# Designing a minibinder against a BadM/Rrf2 family regulator

The target is a BadM/Rrf2 family transcriptional regulator from Marinilabiliaceae.

Target sequence: MKFSKRVYYGLVFLMQLHYTWPSYKTVKELAESDGLPHKFLEGIAADLRKGGFIDVKRGSMGGYRLAKTLKEISLLDVILCLEVDWGHNEKIETREVNASDKQMIITEFLNDTSESIKKVLSEIFLDSLPQRYSGDDSIMYYI

Starting binder sequence: SMEELKSFIKFLVELLEKTQKRIREREAEGKEEYKEEIKKDRELAIHLLNKIFFLMNYLIENQ

Co-folded model of the target and the binder:
């Protein structure tokens, strides 16, 4: 279970689009403000678009903007959208038929803990997160 | 010990759940006097999440 750089930059991307709404902004414009790799953000934007979080407008005046308000997007929504390992409604399973009792107990603990965390994440919405500027990523660093 | 680590993780998860519940209840009340307390609780919830994730990854890697 990880709170990856991908999720962190996806959150930053959505929060920036809040302040530029209703304007469409390109990934290049947004990447320059934060110093992020352009190609990395294109992949994130593609997934967020598929998840219904952002709209795309094609053409020379095109780009991305929010399709939902930040108060309609939970932290869990973003994590499930951007992290395949979280998004499949699958529990951590033992891979061996004769897994030790200790391995089974740890697996059950991790599964129970993960479900508790998902519940909390579903209740934290993006409009309630601390305000962000470039260079302040301390909250996400340890995940 | 591994059992102490599990107990500590469980404690942090319980504290996170209580903190989030307090935020929800105070937001529902909507009183101006709770605004700073809600802000502090939101910051606490994020710090607890970060610590829980770090400790769970440690447990997975060191089982």
């Amino acid at each position: 279970m990880k709170f990856s750089k991908r999720v962190y930059y996806g959150l930053v991307f959505l929060m920036q689009l809040h302040y530029t709404w209703p304007s469409y902004k390109t990934v290049k414009e947004l990447a320059e403000s934060d110093g992020l790799p352009h190609k990395f953000l294109e992949g994130i934007a593609a997934d967020l678009r598929k998840g219904g979080f952002i709209d795309v407008k094609r053409g020379s005046m095109g780009g991305y903007r929010l399709a939902k308000t930040l108060k309609e997007i939970s932290l869990l929504d973003v994590i499930l959208c951007l992290e395949v390992d979280w998004g499949h409604n699958e529990k951590i399973e033992t891979r061996e038929v004769n897994a030790s009792d200790k391995q089974m107990i740890i697996t059950e603990f991790l599964n129970d803990t993960s479900e508790s965390i998902k519940k909390v994440l579903s209740e934290i919405f993006l409009d309630s997160l601390p305000q962000r500027y470039s260079g302040d990523d301390s909250i996400m660093y340890y995940i | 010990s591994m059992e102490e680590l599990k107990s500590f993780i469980k404690f942090l998860v319980e504290l996170l759940e209580k903190t989030q519940k307090r935020i929800r209840e105070r937001e529902a009340e909507g009183k101006e006097e709770y605004k700073e307390e809600i802000k502090k609780d939101r910051e606490l919830a994020i710090h607890l999440l970060n610590k829980i994730f770090f400790l769970m990854n440690y447990l997975i890697e060191n089982q």

All structures and binding outcomes here are computed predictions, not measurements.

## Mutant 1

What do L16D and N57Y do to the starting binder, the first working design?

Result: The pair is predicted to weaken binding and is dropped. Originally, Leu16 on binder helix 1 rests against target Val120, and Asn57 on helix 2 hydrogen-bonds to the backbone of target Met1. The mutant cannot be placed reliably on the target. A charge beside valine or the loss of the asparagine amide could be responsible.

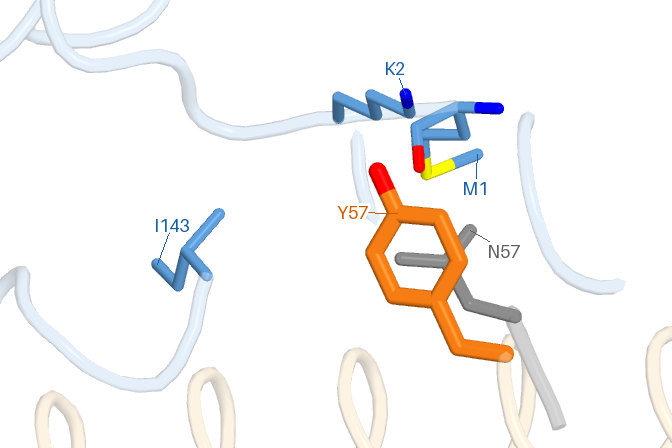
N57Y near target Met1, Lys2 and Ile143, overlaid on the earlier pose, with the old side chain gray, the new one orange and target residues blue. In every panel, a dashed line is a polar contact in that particular model; the discussion ignores those that don't recur across predictions.

## Mutant 2

How does V13I, which adds a single carbon, affect the binder?

Result: It is predicted to diminish binding, so valine stays. Binder Val13 only grazes target Thr113 and Ser116, and with isoleucine the binding arrangement becomes uncertain. Space may be limited, though such light contacts do not establish a cause.

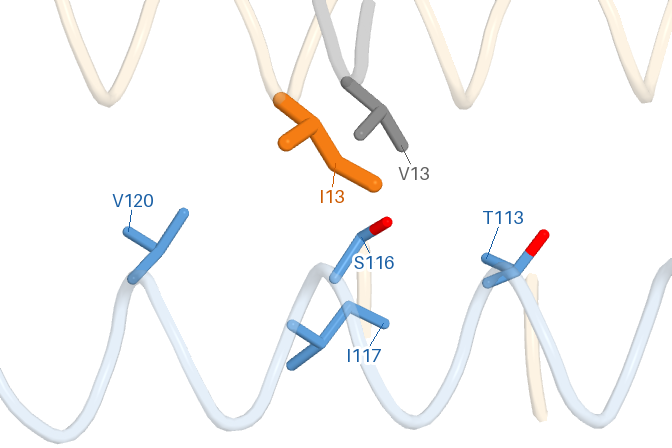
V13I beside target Thr113, Ser116, Ile117 and Val120.

## Mutant 3

What follows from combining V13H with R24N?

Result: Together they are predicted to weaken binding, and neither is kept. Binder Arg24 had formed a salt bridge with target Glu123, but the mutant gives no dependable structure for comparison. Histidine, like isoleucine, may be too large for binder position 13, although its effect is not isolated.

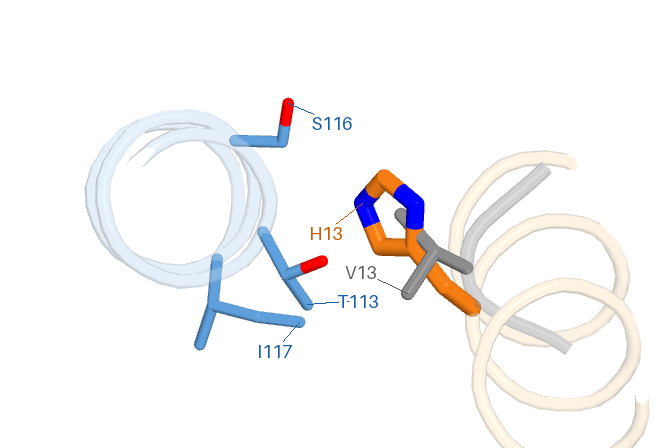
V13H with target Thr113, Ser116 and Ile117.

## Mutant 4

How does the binder fare with K6D and L16W?

Result: These changes are predicted to diminish binding and are discarded. Binder Lys6 had lain against target Phe109, and binder Leu16 against target Val120; where their replacements sit is uncertain. Aspartate lacks lysine's long hydrocarbon stem, while tryptophan may crowd the target helix.

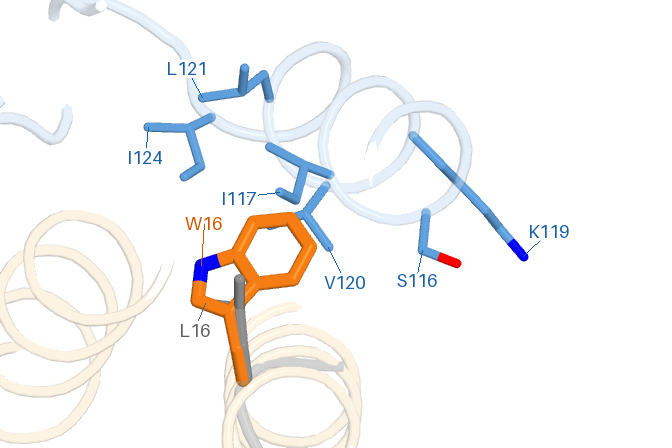
L16W overlaid on the earlier pose, near target Lys119, Val120 and Ile124.

## Mutant 5

Does shortening a side chain with I60V matter?

Result: Predicted binding is about the same, and the working design retains Ile60. Both side chains reach target Leu110, and binder Gln63 picks up target Ile106. The extra carbon seems dispensable at this end of helix 2.

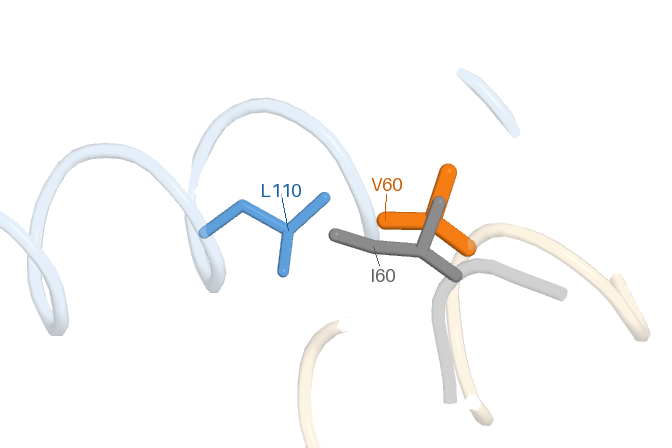
I60V next to target Leu110.

## Mutant 6

What happens when F53V removes an aromatic ring from helix 2?

Result: The change is predicted to leave binding much as it was and is not adopted. Binder Phe53 contacts target Met1, Phe3, Trp86 and Ile117, whereas valine reaches only Met1 and Lys2. Neighbors may compensate: binder Asn50 moves from target Ile143 to Phe3, and binder Met56 gains target Ser114.

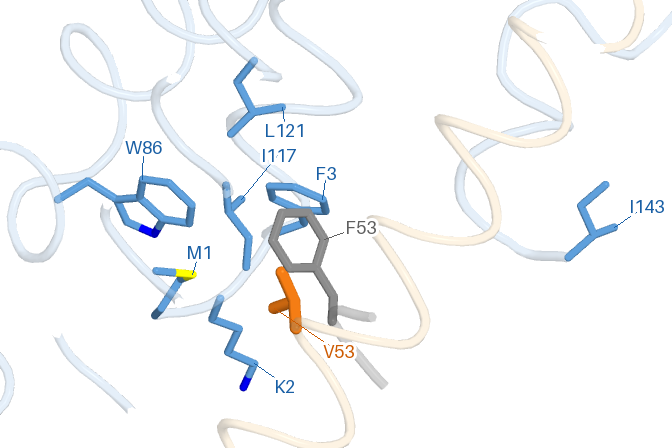
F53V among target Met1, Lys2, Phe3, Trp86 and Ile117.

## Mutant 7

What is the effect of M2D together with F53M?

Result: The combination is predicted to boost binding greatly and becomes the working design. Binder Met2 had no consistent partner, but Asp2 forms a salt bridge with target Lys102. Binder Met53 keeps target Met1, Phe3 and Trp86 and gives up Ile117, which binder Leu49 now contacts. Both the charge pairing and methionine's flexible fit could help, and their shares cannot be separated.

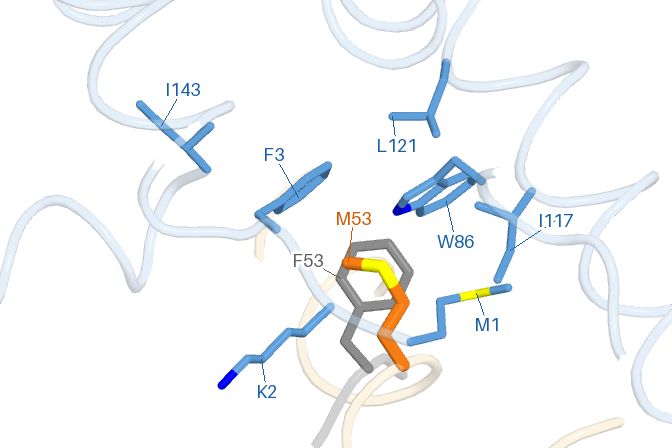
F53M facing target Met1, Phe3, Trp86 and Ile117.

## Mutant 8

How do R24N and M56Y affect this working design?

Result: Little difference in binding is predicted, so neither is carried forward. Binder Tyr56 preserves methionine's contacts with target Met1, Leu110 and Thr113, adds Ser114 and hydrogen-bonds to the Leu110 backbone. However, the salt bridges to target Glu123 and Lys102 both disappear. Gains and losses may cancel.

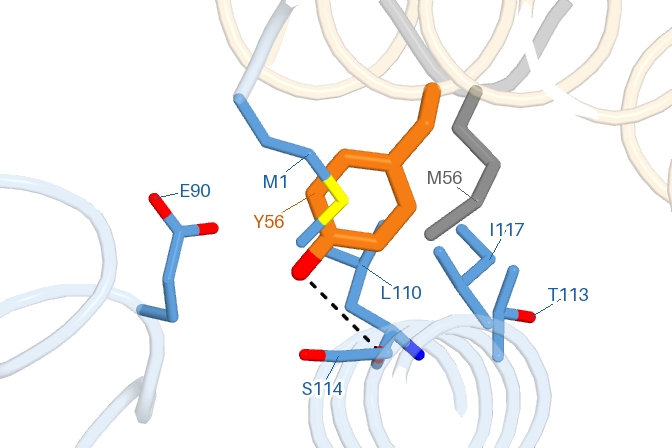
M56Y near target Met1, Leu110, Thr113 and Ser114.

## Mutant 9

What does removing a charge with K6I do?

Result: Predicted binding holds steady, and the change is set aside. Isoleucine lies against target Phe109 as lysine did, suggesting that a nonpolar surface suffices there. New contacts elsewhere, including a hydrogen bond from binder Asn50 to the backbone of target Tyr142, bring no evident benefit.

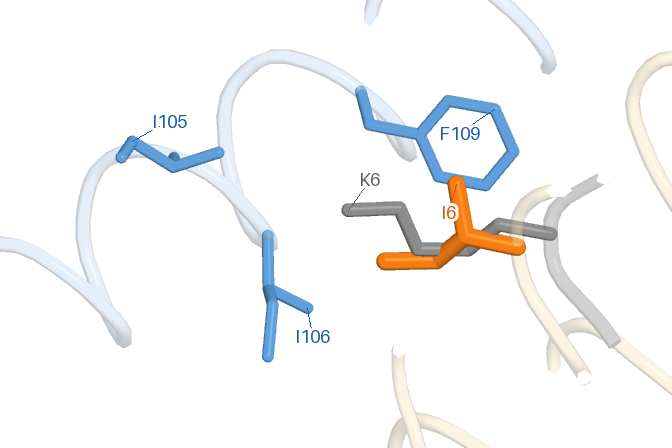
K6I beside target Ile105, Ile106 and Phe109.

## Mutant 10

N50Y and N57F replace two amides with rings; what follows?

Result: They are predicted to weaken binding sharply and are rejected. Binder Asn50 and Asn57 had hydrogen-bonded to the target backbone at Tyr141 and Met1, respectively. Both bonds vanish: binder Tyr50 leans on target Phe3 and Tyr142, while binder Phe57 finds no lasting partner. These exposed backbone groups probably suit small polar side chains.

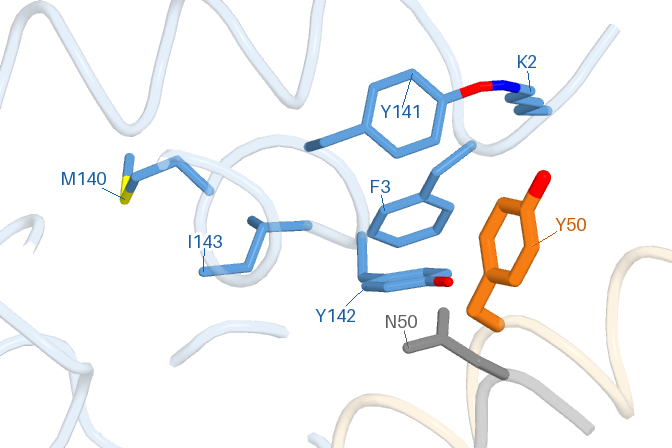
N50Y with target Phe3, Tyr141 and Tyr142.

## Mutant 11

How does the design respond to I46Q and L59I?

Result: This mutant is predicted to diminish binding greatly and is not kept. Binder Ile46 had contacted target Tyr142 and Ile143; glutamine instead hydrogen-bonds to the backbone of Met140 and Tyr141. Binder residue 59 switches from target Phe109 to Leu110, and binder Leu49 loses target Leu121. The new hydrogen bonds apparently cannot make up for the disturbed nonpolar packing.

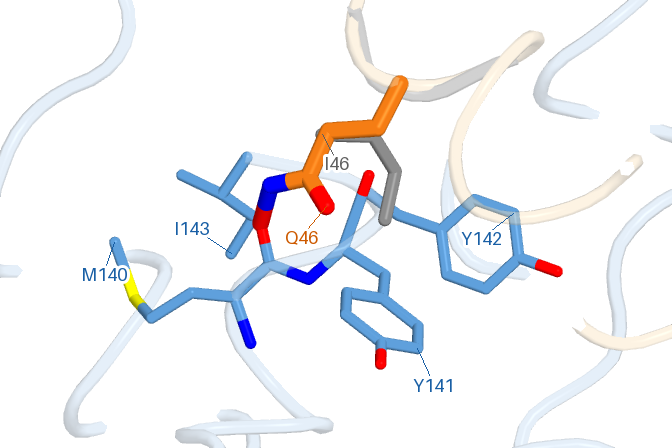
I46Q near target Met140, Tyr141, Tyr142 and Ile143, with the old binder overlaid on the new pose.

## Mutant 12

What comes of putting two methionines into helix 1 with K6M and R24M?

Result: The pair is predicted to strengthen binding, and both join the working design. Binder Met6 keeps target Phe109 and adds Ile106. Binder Met24 still lies against target Glu123, without the salt bridge, and binder Leu59 gains target Ile106 and Leu110. Broader coverage of this hydrophobic helix face is a plausible explanation, though neither change is tested alone.

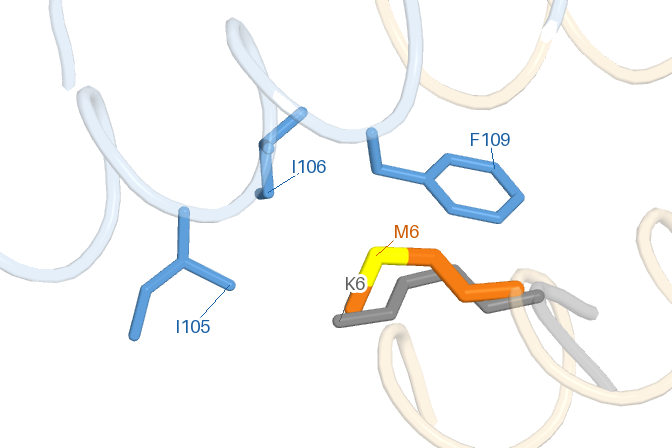
K6M alongside target Ile105, Ile106 and Phe109.

## Mutant 13

What happens when M53G and L59A trim two side chains?

Result: Trimming is predicted to weaken binding, so both residues stay as they were. Binder Gly53 loses target Phe3 and Trp86 and scarcely reaches Met1. Binder Ala59 keeps target Leu110 but loses Ile106 and Phe109, and the binder shifts position. Lost hydrophobic contact is a likely cause, and glycine may also loosen the helix.

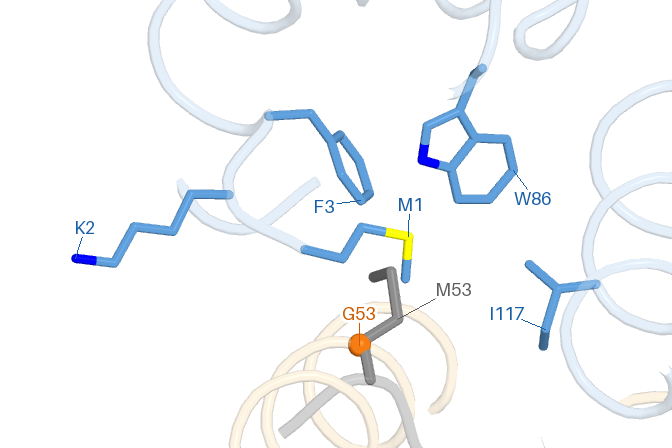
M53G near target Met1, Phe3 and Trp86.

## Mutant 14

How does a mutant with E17D and L59F compare?

Result: It is predicted to diminish binding and is dropped. Binder Glu17 had brushed target Ser116 and Val120, which the shorter aspartate no longer reliably reaches. Binder Phe59 has the same partners as leucine, but binder Met6 loses target Ile106 and binder Met56 loses target Met1. The ring may displace its neighbors, or aspartate may destabilize helix 1.

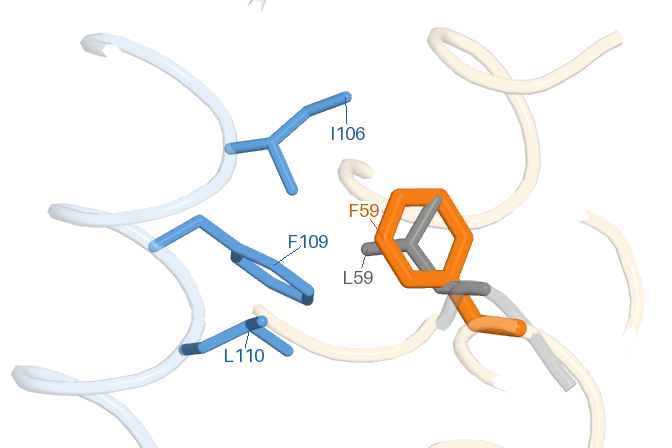
L59F against target Ile106, Phe109 and Leu110.

## Mutant 15

What do L49N and I60L do together?

Result: A large weakening of binding is predicted, and both are discarded. Binder Leu49 had covered target Ile117 and Leu121, and binder Ile60 had met target Leu110. No trustworthy arrangement emerges for the mutant. A polar amide facing a hydrophobic patch is the likelier culprit, but I60L may contribute.

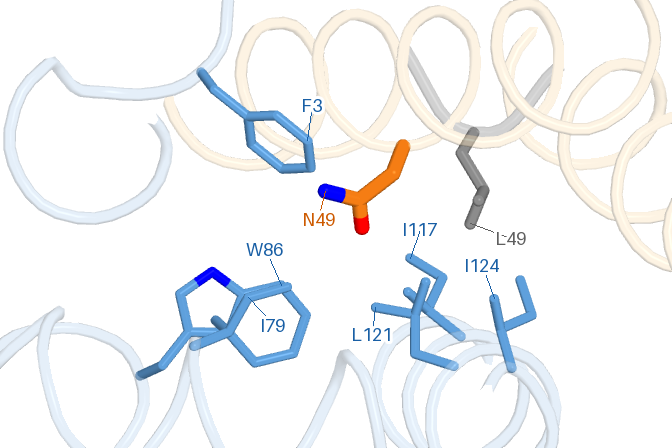
L49N among target Phe3, Trp86, Ile117 and Leu121.

## Mutant 16

Does pairing I9T with N57I alter the prediction?

Result: The changes are predicted to diminish binding and are left behind. Binder Thr9 still meets target Phe109, though with less nonpolar surface than isoleucine. Binder Ile57 only skims target Met1 and cannot make asparagine's hydrogen bond to its backbone. Either mismatch in polarity could explain the loss.

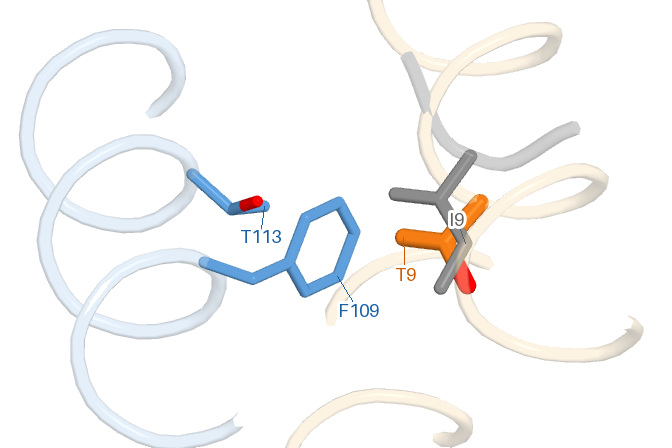
I9T beside target Phe109 and Thr113.

## Mutant 17

What is the effect of adding aromatic bulk through D2W and M56Y?

Result: Binding is predicted to remain about level, and the working design stands. Binder Trp2 trades the salt bridge for packing against target Lys102, Ile105 and Ile106. Binder Tyr56 again adds target Ser114, while binder Leu49 loses target Ile117. The added surface may simply offset what is given up.

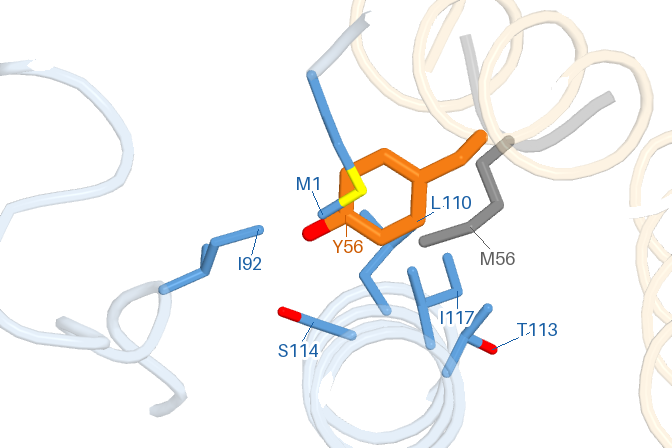
M56Y with target Met1, Leu110, Thr113 and Ser114.

## Mutant 18

How does the single change I46F fare?

Result: I46F is predicted to boost binding and enters the working design. Binder Ile46 contacted only target Tyr142, whereas phenylalanine also reaches Phe3, Leu75, Ile124 and Leu129. Binder Arg42 gains a hydrogen bond to the backbone of target Ser128. The ring appears to fill a hydrophobic pocket that isoleucine left largely empty.

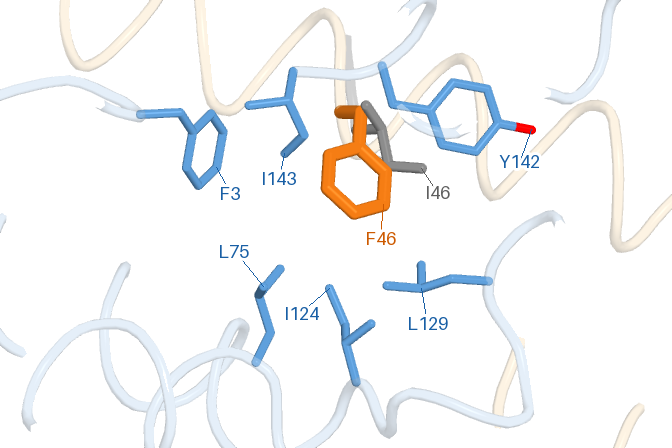
I46F among target Phe3, Leu75, Ile124, Leu129 and Tyr142.

## Mutant 19

What happens with D2N and F46L?

Result: Together they are predicted to weaken binding, and neither is kept. Uncharged binder Asn2 loses the salt bridge to target Lys102. Binder Leu46 retains target Leu129 and Tyr142 but falls short of Phe3, Leu75 and Ile124. This fits a pocket that prefers a ring, although the lost charge may share the cost.

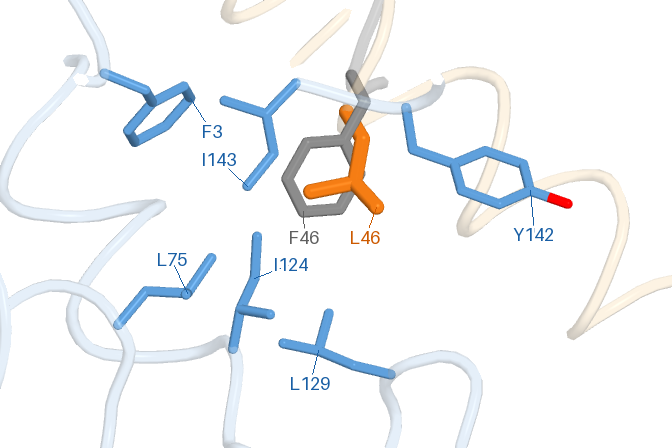
F46L near target Phe3, Leu75, Ile124, Leu129 and Tyr142.

## The final design

The best design is mutant 18, which carries M2D, K6M, R24M, I46F and F53M. Together these changes are predicted to strengthen binding greatly over the start, and the interface is modelled with confidence.

Final binder sequence: SDEELMSFIKFLVELLEKTQKRIMEREAEGKEEYKEEIKKDRELAFHLLNKIMFLMNYLIENQ

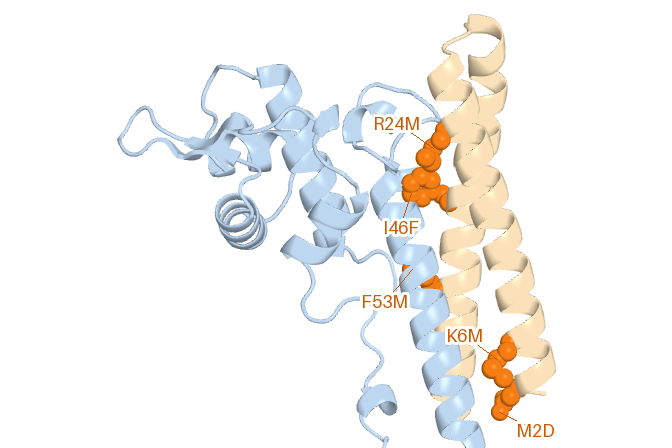
The whole final complex, with the target pale blue, the binder pale orange and side chains that differ from the start as orange spheres.

## What this target wants from a binder

The predictions favor a hydrophobic face along binder helix 2. The clearest evidence is for phenylalanine at 46, in the pocket formed by target Phe3, Leu75, Ile124, Leu129 and Tyr142. Binder Leu49 and Ile52 cover target Ile117, and flexible binder Met53 meets target Met1, Phe3 and Trp86. Binder Met56, Leu59 and Ile60 gather around target Leu110. Valine appears tolerated at 53 or 60, as does tyrosine at 56.

On helix 1, the predictions favor nonpolar Met6 and Ile9 against target Phe109, Leu16 against target Val120, and a compact valine at 13. Binder Gln20 and Met24 lie against target Glu123, where a salt bridge seems unnecessary.

Polar side chains are favored where they have specific partners. Binder Arg42, Asn50 and Asn57 hydrogen-bond to the target backbone at Ser128, Tyr142 and Met1, respectively. Binder Asp2 pairs with target Lys102, although other contacts can apparently stand in for that bridge.

The predictions argue against larger residues at binder position 13, polar ones at 9, 16, 46 or 49, hydrophobic replacements for Asn50 and Asn57, glycine at 53, and reshaping Leu59. Most of these warnings come from paired changes, so they apply more firmly to the combinations than to any single residue.